Designing a minibinder against CutA

A phenylalanine sits near the end of a strikingly hydrophobic helix in our target, the divalent-cation tolerance protein CutA from Pirellulaceae. Our starting minibinder, 66 residues long, gathers side chains from its first helix around that ring and pairs a short strand with a target strand nearby.

The target sequence: MNPLGVRCANLQNRSVLNGDPTSFAETHTRSRVRIPNQSSRLSKGAARWRFFLILEVFDSMSQAIVVQTTISSSANAEKLAETIIQHAQGACVQIVGPMISVYKWQGTIQKEEEFLVSIKTTSQAFPSLAELIRQHHTYDVPEIIAIPIVDGSSEYLEWVAQSVT

The starting binder: QNVFLSASRFRRFSDALASGKEADMERFIAHLRSSGDRDDQALARLLEEIMGLTDDDLRRSEREQQ

Predicted starting complex, target first:
């Protein structure tokens, strides 16, 4: 048994979603553009200033992601899933298993039964979701990875964004 | 607050930023305009406003932030 919770779950990089999220959120339809603070020694051309501002816009955007973690029992997976939903840190949690995780630990090959916990959420929610997972996980070092959703049906991905705080 | 962008539009936006070329950003803006989506239109308007800033506009805005 591996008490540290190092797992092979990130080998499953085949999650495929198709479709386009429909919306840029309405938060800044009338916002004035703000200029980054600038020292007088770092004079920059207008083109570079414009790209810095556009970078700030880009950084303000959420992206739909799938977060994956693994856990040793279906009961614990279900409890974690309910907690994630109750805290609005994911729109949907899917539990897949049982599966066999194979990994090397302390020089020996381990084979453990696990359950994959797959969460549809947003990039902005990830730090809070990851902390929630760590707090409620039984492993010392749980595997927590984020996979970008490259495309999906617009109504579904809009629902994901609306369901997460 | 939270602005959601499709993965395909996110990638196009990221590519235009990474190139550093105004022509690439203008193409991305045109792509947004072609979609008919209200939020894409709002983003296009914001980006067009930023692309139109001059050095004088930037200097005035710095003074106003004082």
């Amino acid at each position: 048994m591996n008490p540290l919770g190092v797992r092979c779950a990130n080998l499953q990089n085949r999650s495929v979603l198709n479709g386009d999220p429909t919306s840029f959120a309405e938060t800044h339809t009338r916002s004035r553009v703000r200029i980054p603070n600038q020292s007088s020694r770092l004079s920059k051309g207008a083109a570079r200033w414009r790209f810095f501002l556009i970078l700030e816009v880009f950084d303000s955007m959420s992206q739909a992601i799938v977060v994956q973690t693994t856990i040793s029992s279906s009961a614990n997976a279900e409890k974690l899933a309910e907690t994630i939903i109750q805290h609005a840190q994911g729109a949907c949690v899917q539990i897949v298993g049982p599966m066999i995780s194979v990994y090397k630990w302390q020089g020996t090959i381990q084979k453990e039964e696990e359950f994959l916990v797959s969460i549809k959420t947003t990039s902005q929610a990830f730090p809070s979701l990851a902390e929630l997972i760590r707090q409620h996980h039984t492993y010392d070092v749980p595997e927590i990875i984020a996979i970008p959703i490259v495309d999906g049906s617009s109504e579904y991905l809009e629902w994901v964004a609306q369901s997460v705080t | 607050q939270n602005v959601f962008l499709s993965a395909s539009r996110f990638r196009r936006f990221s590519d235009a930023l990474a190139s550093g070329k105004e022509a690439d950003m203008e193409r991305f803006i045109a792509h947004l305009r072609s979609s008919g989506d209200r939020d894409d239109q709002a983003l296009a308007r914001l980006l067009e406003e930023i692309m139109g800033l001059t050095d004088d506009d930037l200097r005035r805005s710095e003074r106003e932030q004082q």

Every structure and outcome here is a computed prediction, with nothing measured in a lab. Each mutant carries swaps in the binder and is compared with the incumbent, the best design so far.

1. Phe4 to Thr, with Gln65 to Arg, comes out ahead in the prediction and becomes the incumbent. The smaller threonine keeps target Gln63 and Ala64 but gives up Ser62, Leu157 and Ala161, while position 65 loses its hydrogen bond to target Ile35. The binder shifts, gaining hydrogen bonds to the backbone of target Ala64 and Val150. Threonine suits strands and may ease the pairing, though neither swap is tested alone.

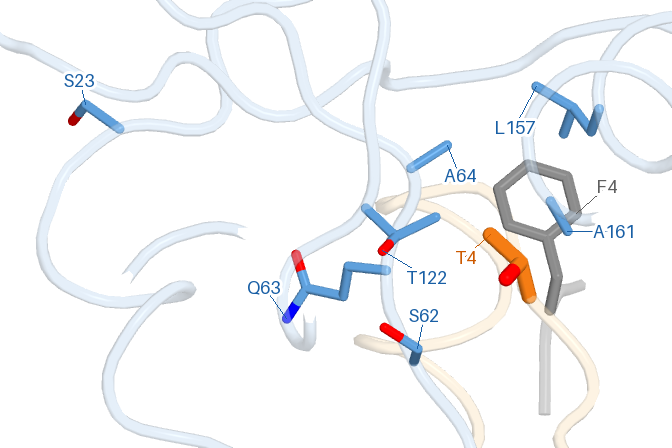
Phe4 to Thr near target Gln63 and Ala64, with the old side chain gray, the new one orange and target residues blue. Only one of the repeated predictions is pictured each time, with dashes for its possible hydrogen bonds; the discussion ignores those that don't recur across predictions.

2. Val3 to Ile ranks about the same, so the incumbent stays. The backbone hydrogen bond to target Ser62 persists, and the extra carbon reaches target Met61 without evident benefit.

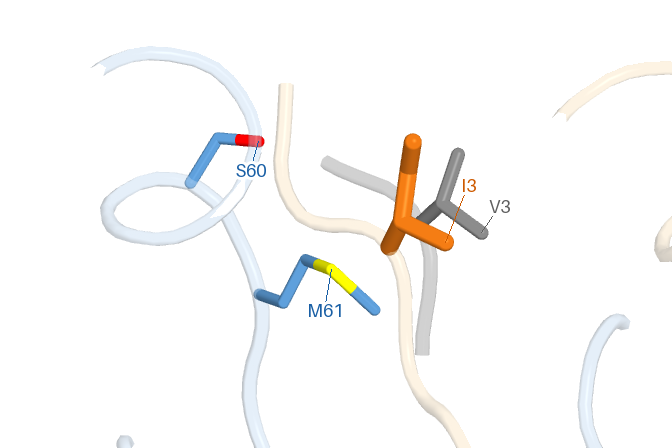
Val3 to Ile beside target Ser60 and Met61.

3. Leu43 to Ile, with Met51 to Leu, falls far behind and is dropped. In the incumbent, Leu43 rests against target Met61, and Met51 grazes target Arg50 and Ile54. The mutant cannot be placed reliably, so we have no new contacts to explain why such conservative swaps cost so much.

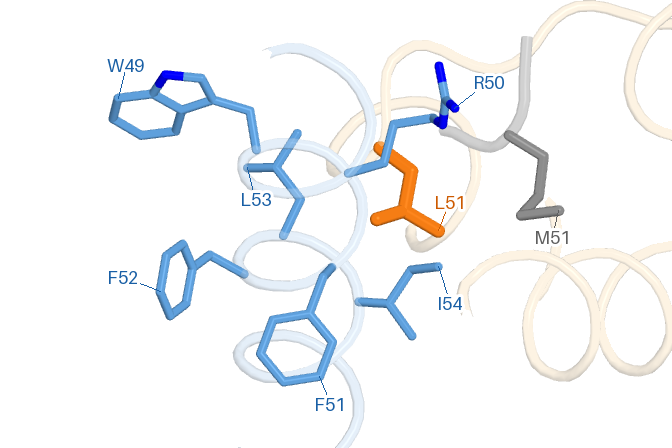
Met51 to Leu, laid onto the earlier pose, near target Arg50 and Ile54.

4. Asp37 to Glu, with Arg65 back to Gln, leaves the ranking level, and neither is kept. The longer acid still touches target Ser154 but no longer hydrogen-bonds to it. At position 65, neither side chain finds a lasting partner.

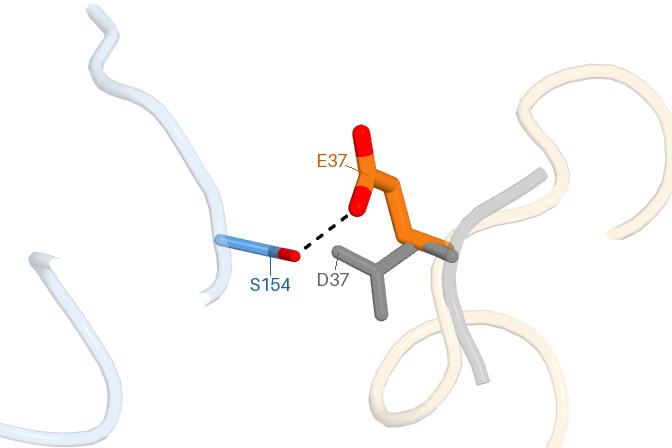
Asp37 to Glu beside target Ser154.

5. With Asp37 to Asn and Asp55 to Glu, the modelled interface improves, and both go forward. The neutral Asn37 hydrogen-bonds to the backbone of target Ser154. Glu55 keeps a bond to target Ser43 and trades the backbone of Ala46 for that of Ser43. As the pose moves, binder Met51 and Leu58 settle against target Arg50, while binder Met25 and Leu47 ease away from target Ile54. Either swap could be responsible.

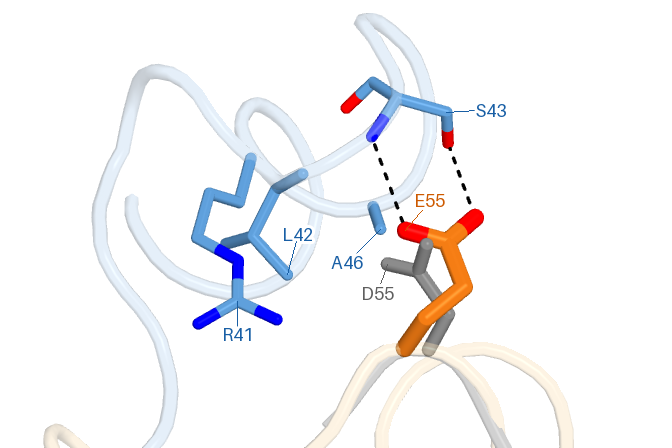
Asp55 to Glu near target Ser43 and Ala46, with the old binder laid onto the new pose.

6. Val3 to Ile, now with Phe10 to Met, ranks better and gives us a new incumbent. Ile3 keeps valine's contacts, and Met10 meets target Phe58, Met61 and Gln63 just as the ring did. The binder shifts, relieving a close approach between its Asp39 and target Glu158, both negative. Since Ile3 alone was neutral earlier, the flexible methionine may be what matters, but that is an inference across different backgrounds.

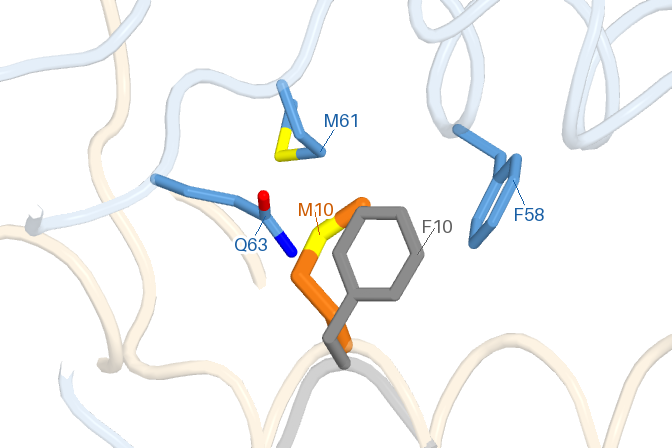
Phe10 to Met among target Phe58, Met61 and Gln63, with the old binder laid onto the new pose.

7. Glu22 to Arg makes no real difference to the ranking, and Glu22 stays. A salt bridge with target Arg50 gives way to two neighboring positive charges, normally a penalty. New contacts elsewhere, including a hydrogen bond from the backbone of binder Ile50 to that same arginine, may compensate.

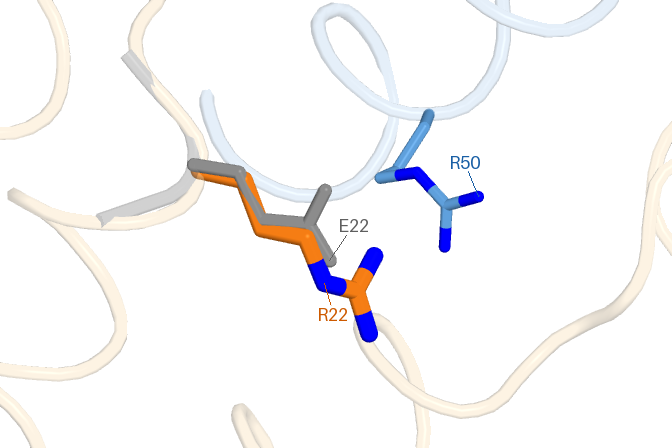
Glu22 to Arg beside target Arg50, with the old binder laid onto the new pose.

8. Leu47 to Phe, with Met51 to Phe, is expected to hurt badly, and we keep neither. Leu47 lies against target Ile54 and Met51 against target Arg50, but with the two rings no dependable pose emerges. Crowding along the target helix is plausible, though we cannot assign it to either position.

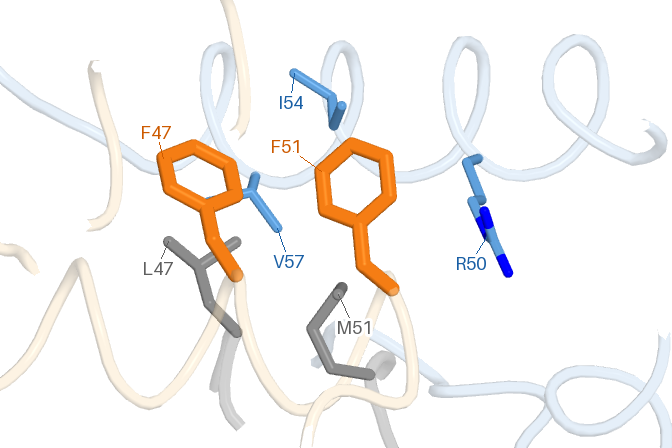
Leu47 to Phe and Met51 to Phe near target Arg50, Ile54 and Val57.

9. Leu43 to Tyr ranks far worse and is discarded. Leucine contacts target Met61, whereas tyrosine leaves the whole binder's placement uncertain. Here a single swap is to blame, which suggests that this spot has little tolerance for a large ring with a polar tip.

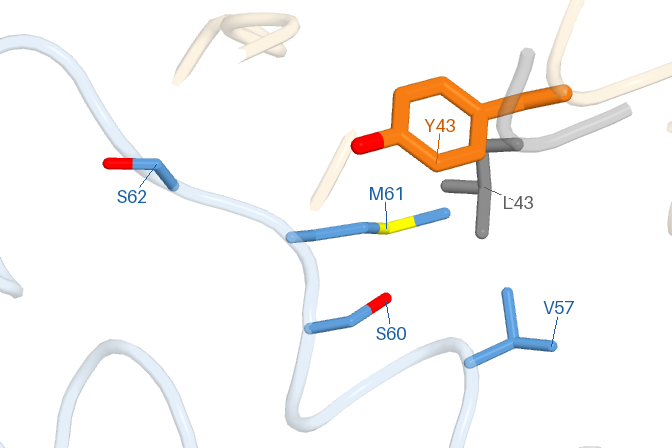
Leu43 to Tyr near target Val57, Ser60, Met61 and Ser62.

10. Leu58 to Ile comes out even and is not adopted. Isoleucine holds on to target Leu42, Ala46 and Trp49 while losing Arg50. Apparently either aliphatic shape covers this patch adequately.

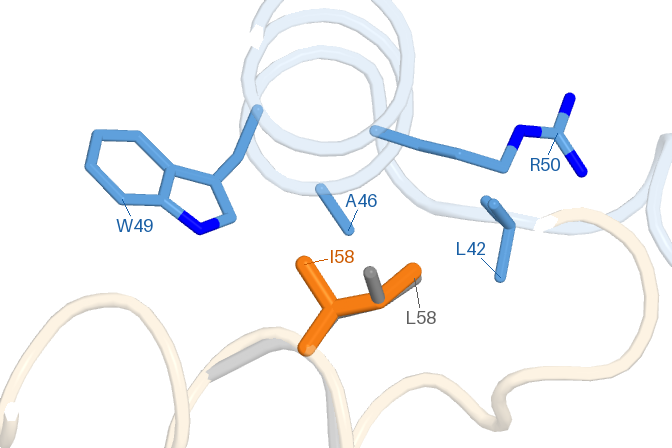
Leu58 to Ile among target Leu42, Ala46, Trp49 and Arg50, with the old binder laid onto the new pose.

11. With Phe13 to Val and Leu43 to Val, the modelled interface deteriorates sharply, and the incumbent stands. Phe13 spans target Ile54, Val57, Phe58 and Met61, and Leu43 also meets Met61. The mutant has no trustworthy pose, perhaps because two short side chains leave this hydrophobic surface underfilled. Isoleucine, tyrosine and valine at position 43 have now all accompanied large setbacks, so we cannot tell what losing Phe13 costs by itself.

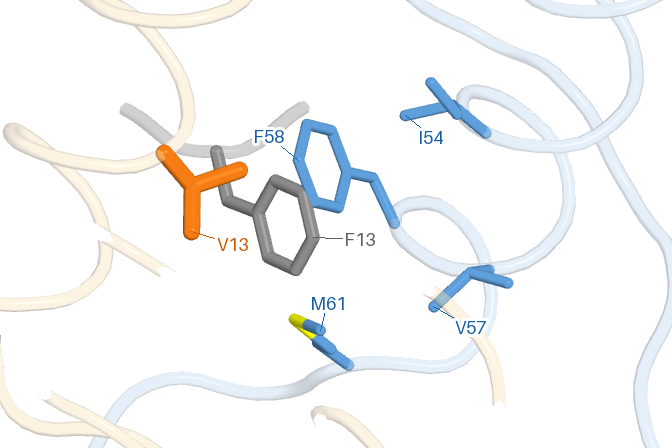
Phe13 to Val facing target Ile54, Val57, Phe58 and Met61.

12. Ser8 to Trp, with Met51 to Tyr, ranks alongside the incumbent and does not replace it. Trp8 preserves serine's packing and backbone hydrogen bond with target Val150. Tyr51 keeps target Arg50 and adds Ile35 and Ile54, and the shifted binder brings its second helix against Ile35 too, while its Ala7 leaves target Val150. So a ring can fit at position 51, but added contact need not improve the prediction.

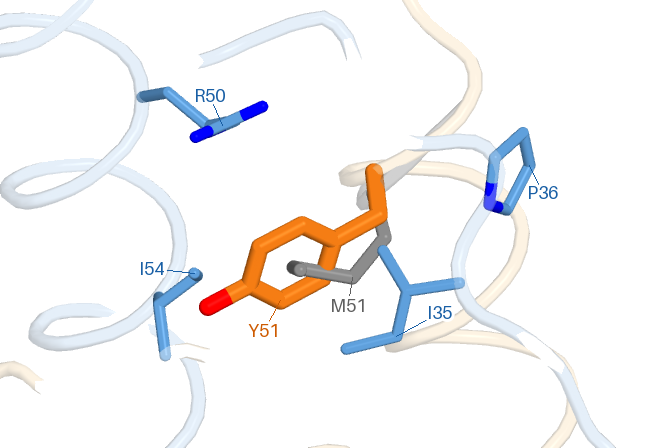
Met51 to Tyr near target Ile35, Arg50 and Ile54, with the old binder laid onto the new pose.

13. Asn37 to Asp, with Ser61 to Phe, comes out behind and is set aside. In a shifted pose, position 37 goes from skimming the target to touching its Ser154, with a negative charge near its Glu158. Position 61 trades a hydrogen bond with target Trp49 for packing against target Leu53. The repulsion, the lost bond or both could explain the decline.

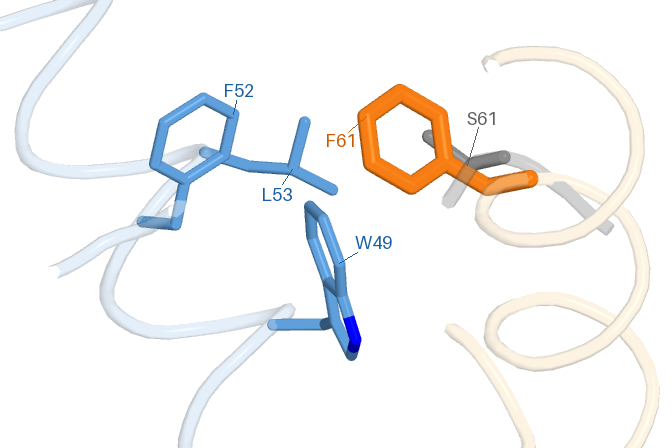
Ser61 to Phe near target Trp49, Phe52 and Leu53.

14. Leu17 to Ile, with Glu26 to Asp, is expected to help, and both join the incumbent. Ile17 retains target Ile54, Leu55 and Phe58 but lets go of Phe51, and neither acid at position 26 has a steady partner. These local contacts don't explain the gain. Farther away, binder Glu22 now packs against target Arg50, and binder Ser35 and Asn37 hydrogen-bond to target Ser154.

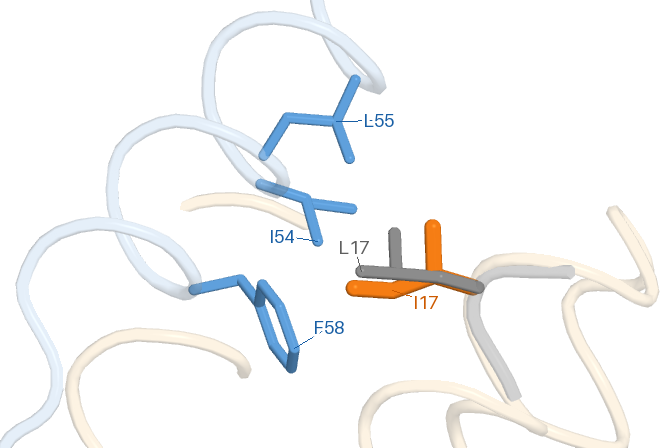
Leu17 to Ile against target Ile54, Leu55 and Phe58, with the old binder laid onto the new pose.

15. Asn37 to Asp, with Leu53 to Gly, lands far behind, so both are rejected. Asp37 still touches target Ser154 but loses the hydrogen bond to its backbone, and binder Ser35 loses its bond too as the pose shifts. Binder position 53 only brushes the target before and after. Glycine might loosen that loop, but the two effects cannot be separated.

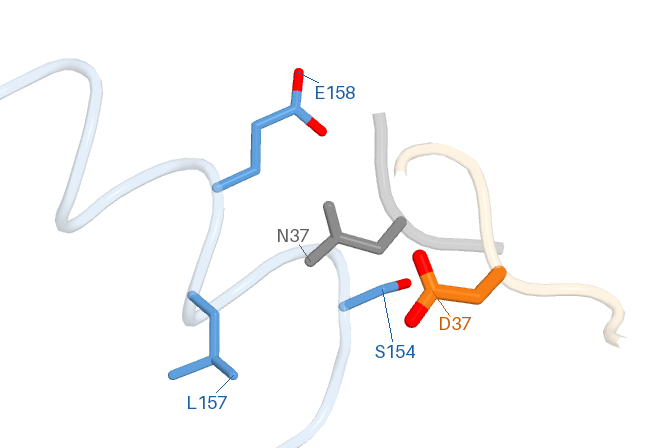
Asn37 to Asp near target Ser154, Leu157 and Glu158.

16. Gly36 to Asp ranks better and is carried forward. Both residues make only glancing contact with target Ser154 and Glu158, so the effect is probably indirect, perhaps through a less flexible loop. The binder repositions, and its Arg9 gains a salt bridge with target Asp151 while its Ser35 gives up the bond to target Ser154.

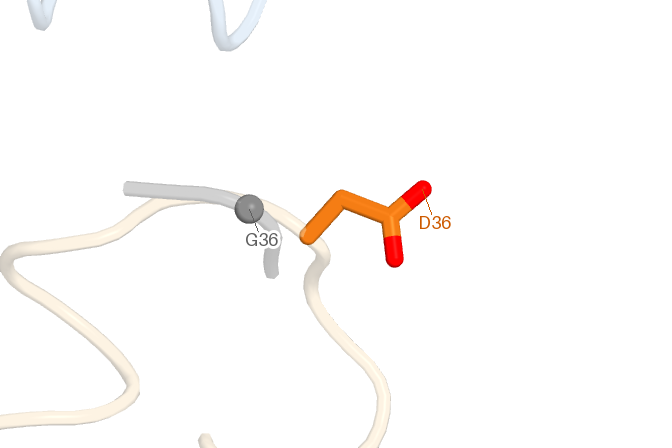
Gly36 to Asp, with no target residue close enough to be drawn.

17. Arg60 to Glu leaves the prediction essentially unchanged, and Arg60 remains. Neither side chain engages the target consistently, which probably explains why reversing the charge matters so little.

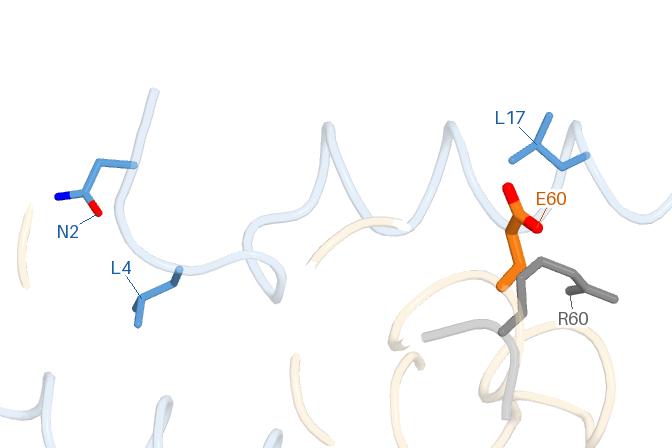
Arg60 to Glu with target Asn2, Leu4 and Leu17.

The best design overall is mutant 16, which ranks far better than the start and has a confidently predicted interface. It carries Ile3, Thr4, Met10, Ile17, Asp26, Asp36, Asn37, Glu55 and Arg65.

Its sequence: QNITLSASRMRRFSDAIASGKEADMDRFIAHLRSSDNRDDQALARLLEEIMGLTEDDLRRSERERQ

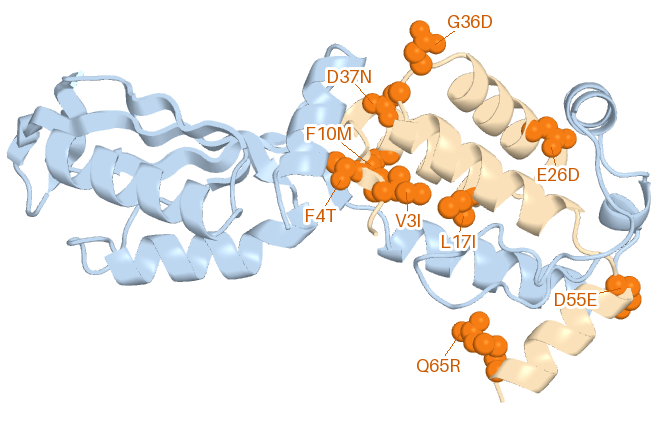
The final complex, with the target pale blue, the binder pale orange and side chains that differ from the start as orange spheres.

So what does this target want? The predictions favor hydrophobic cover over its Ile54, Val57, Phe58 and Met61, supplied by binder Met10, Phe13, Ile17, Leu43 and Ile50. Alongside, they favor backbone pairing of binder residues 3 to 8 with target Ser62, Ala64, Ile149 and Val150, with valine or isoleucine at position 3 and a compact threonine fitting at 4. Binder position 58 takes leucine or isoleucine against target Trp49.

Around that core, the favored design uses polar partners. Binder Glu55 and Ser61 hydrogen-bond to target Ser43 and Trp49, respectively. Binder Arg9, Glu22, Asp26 and Arg65 form salt bridges with target Asp151, Arg50, Arg34 and Glu56, in that order, although the Glu22 bridge appears dispensable. In the binder's loop, aspartate is preferred over glycine at 36, and the better designs carry neutral asparagine at 37.

The predictions argue against replacing binder Leu43, most clearly with tyrosine. On the weaker evidence of paired swaps, they also discourage shrinking Phe13, putting rings at both 47 and 51, and combining Asp37 with Phe61 or Gly53.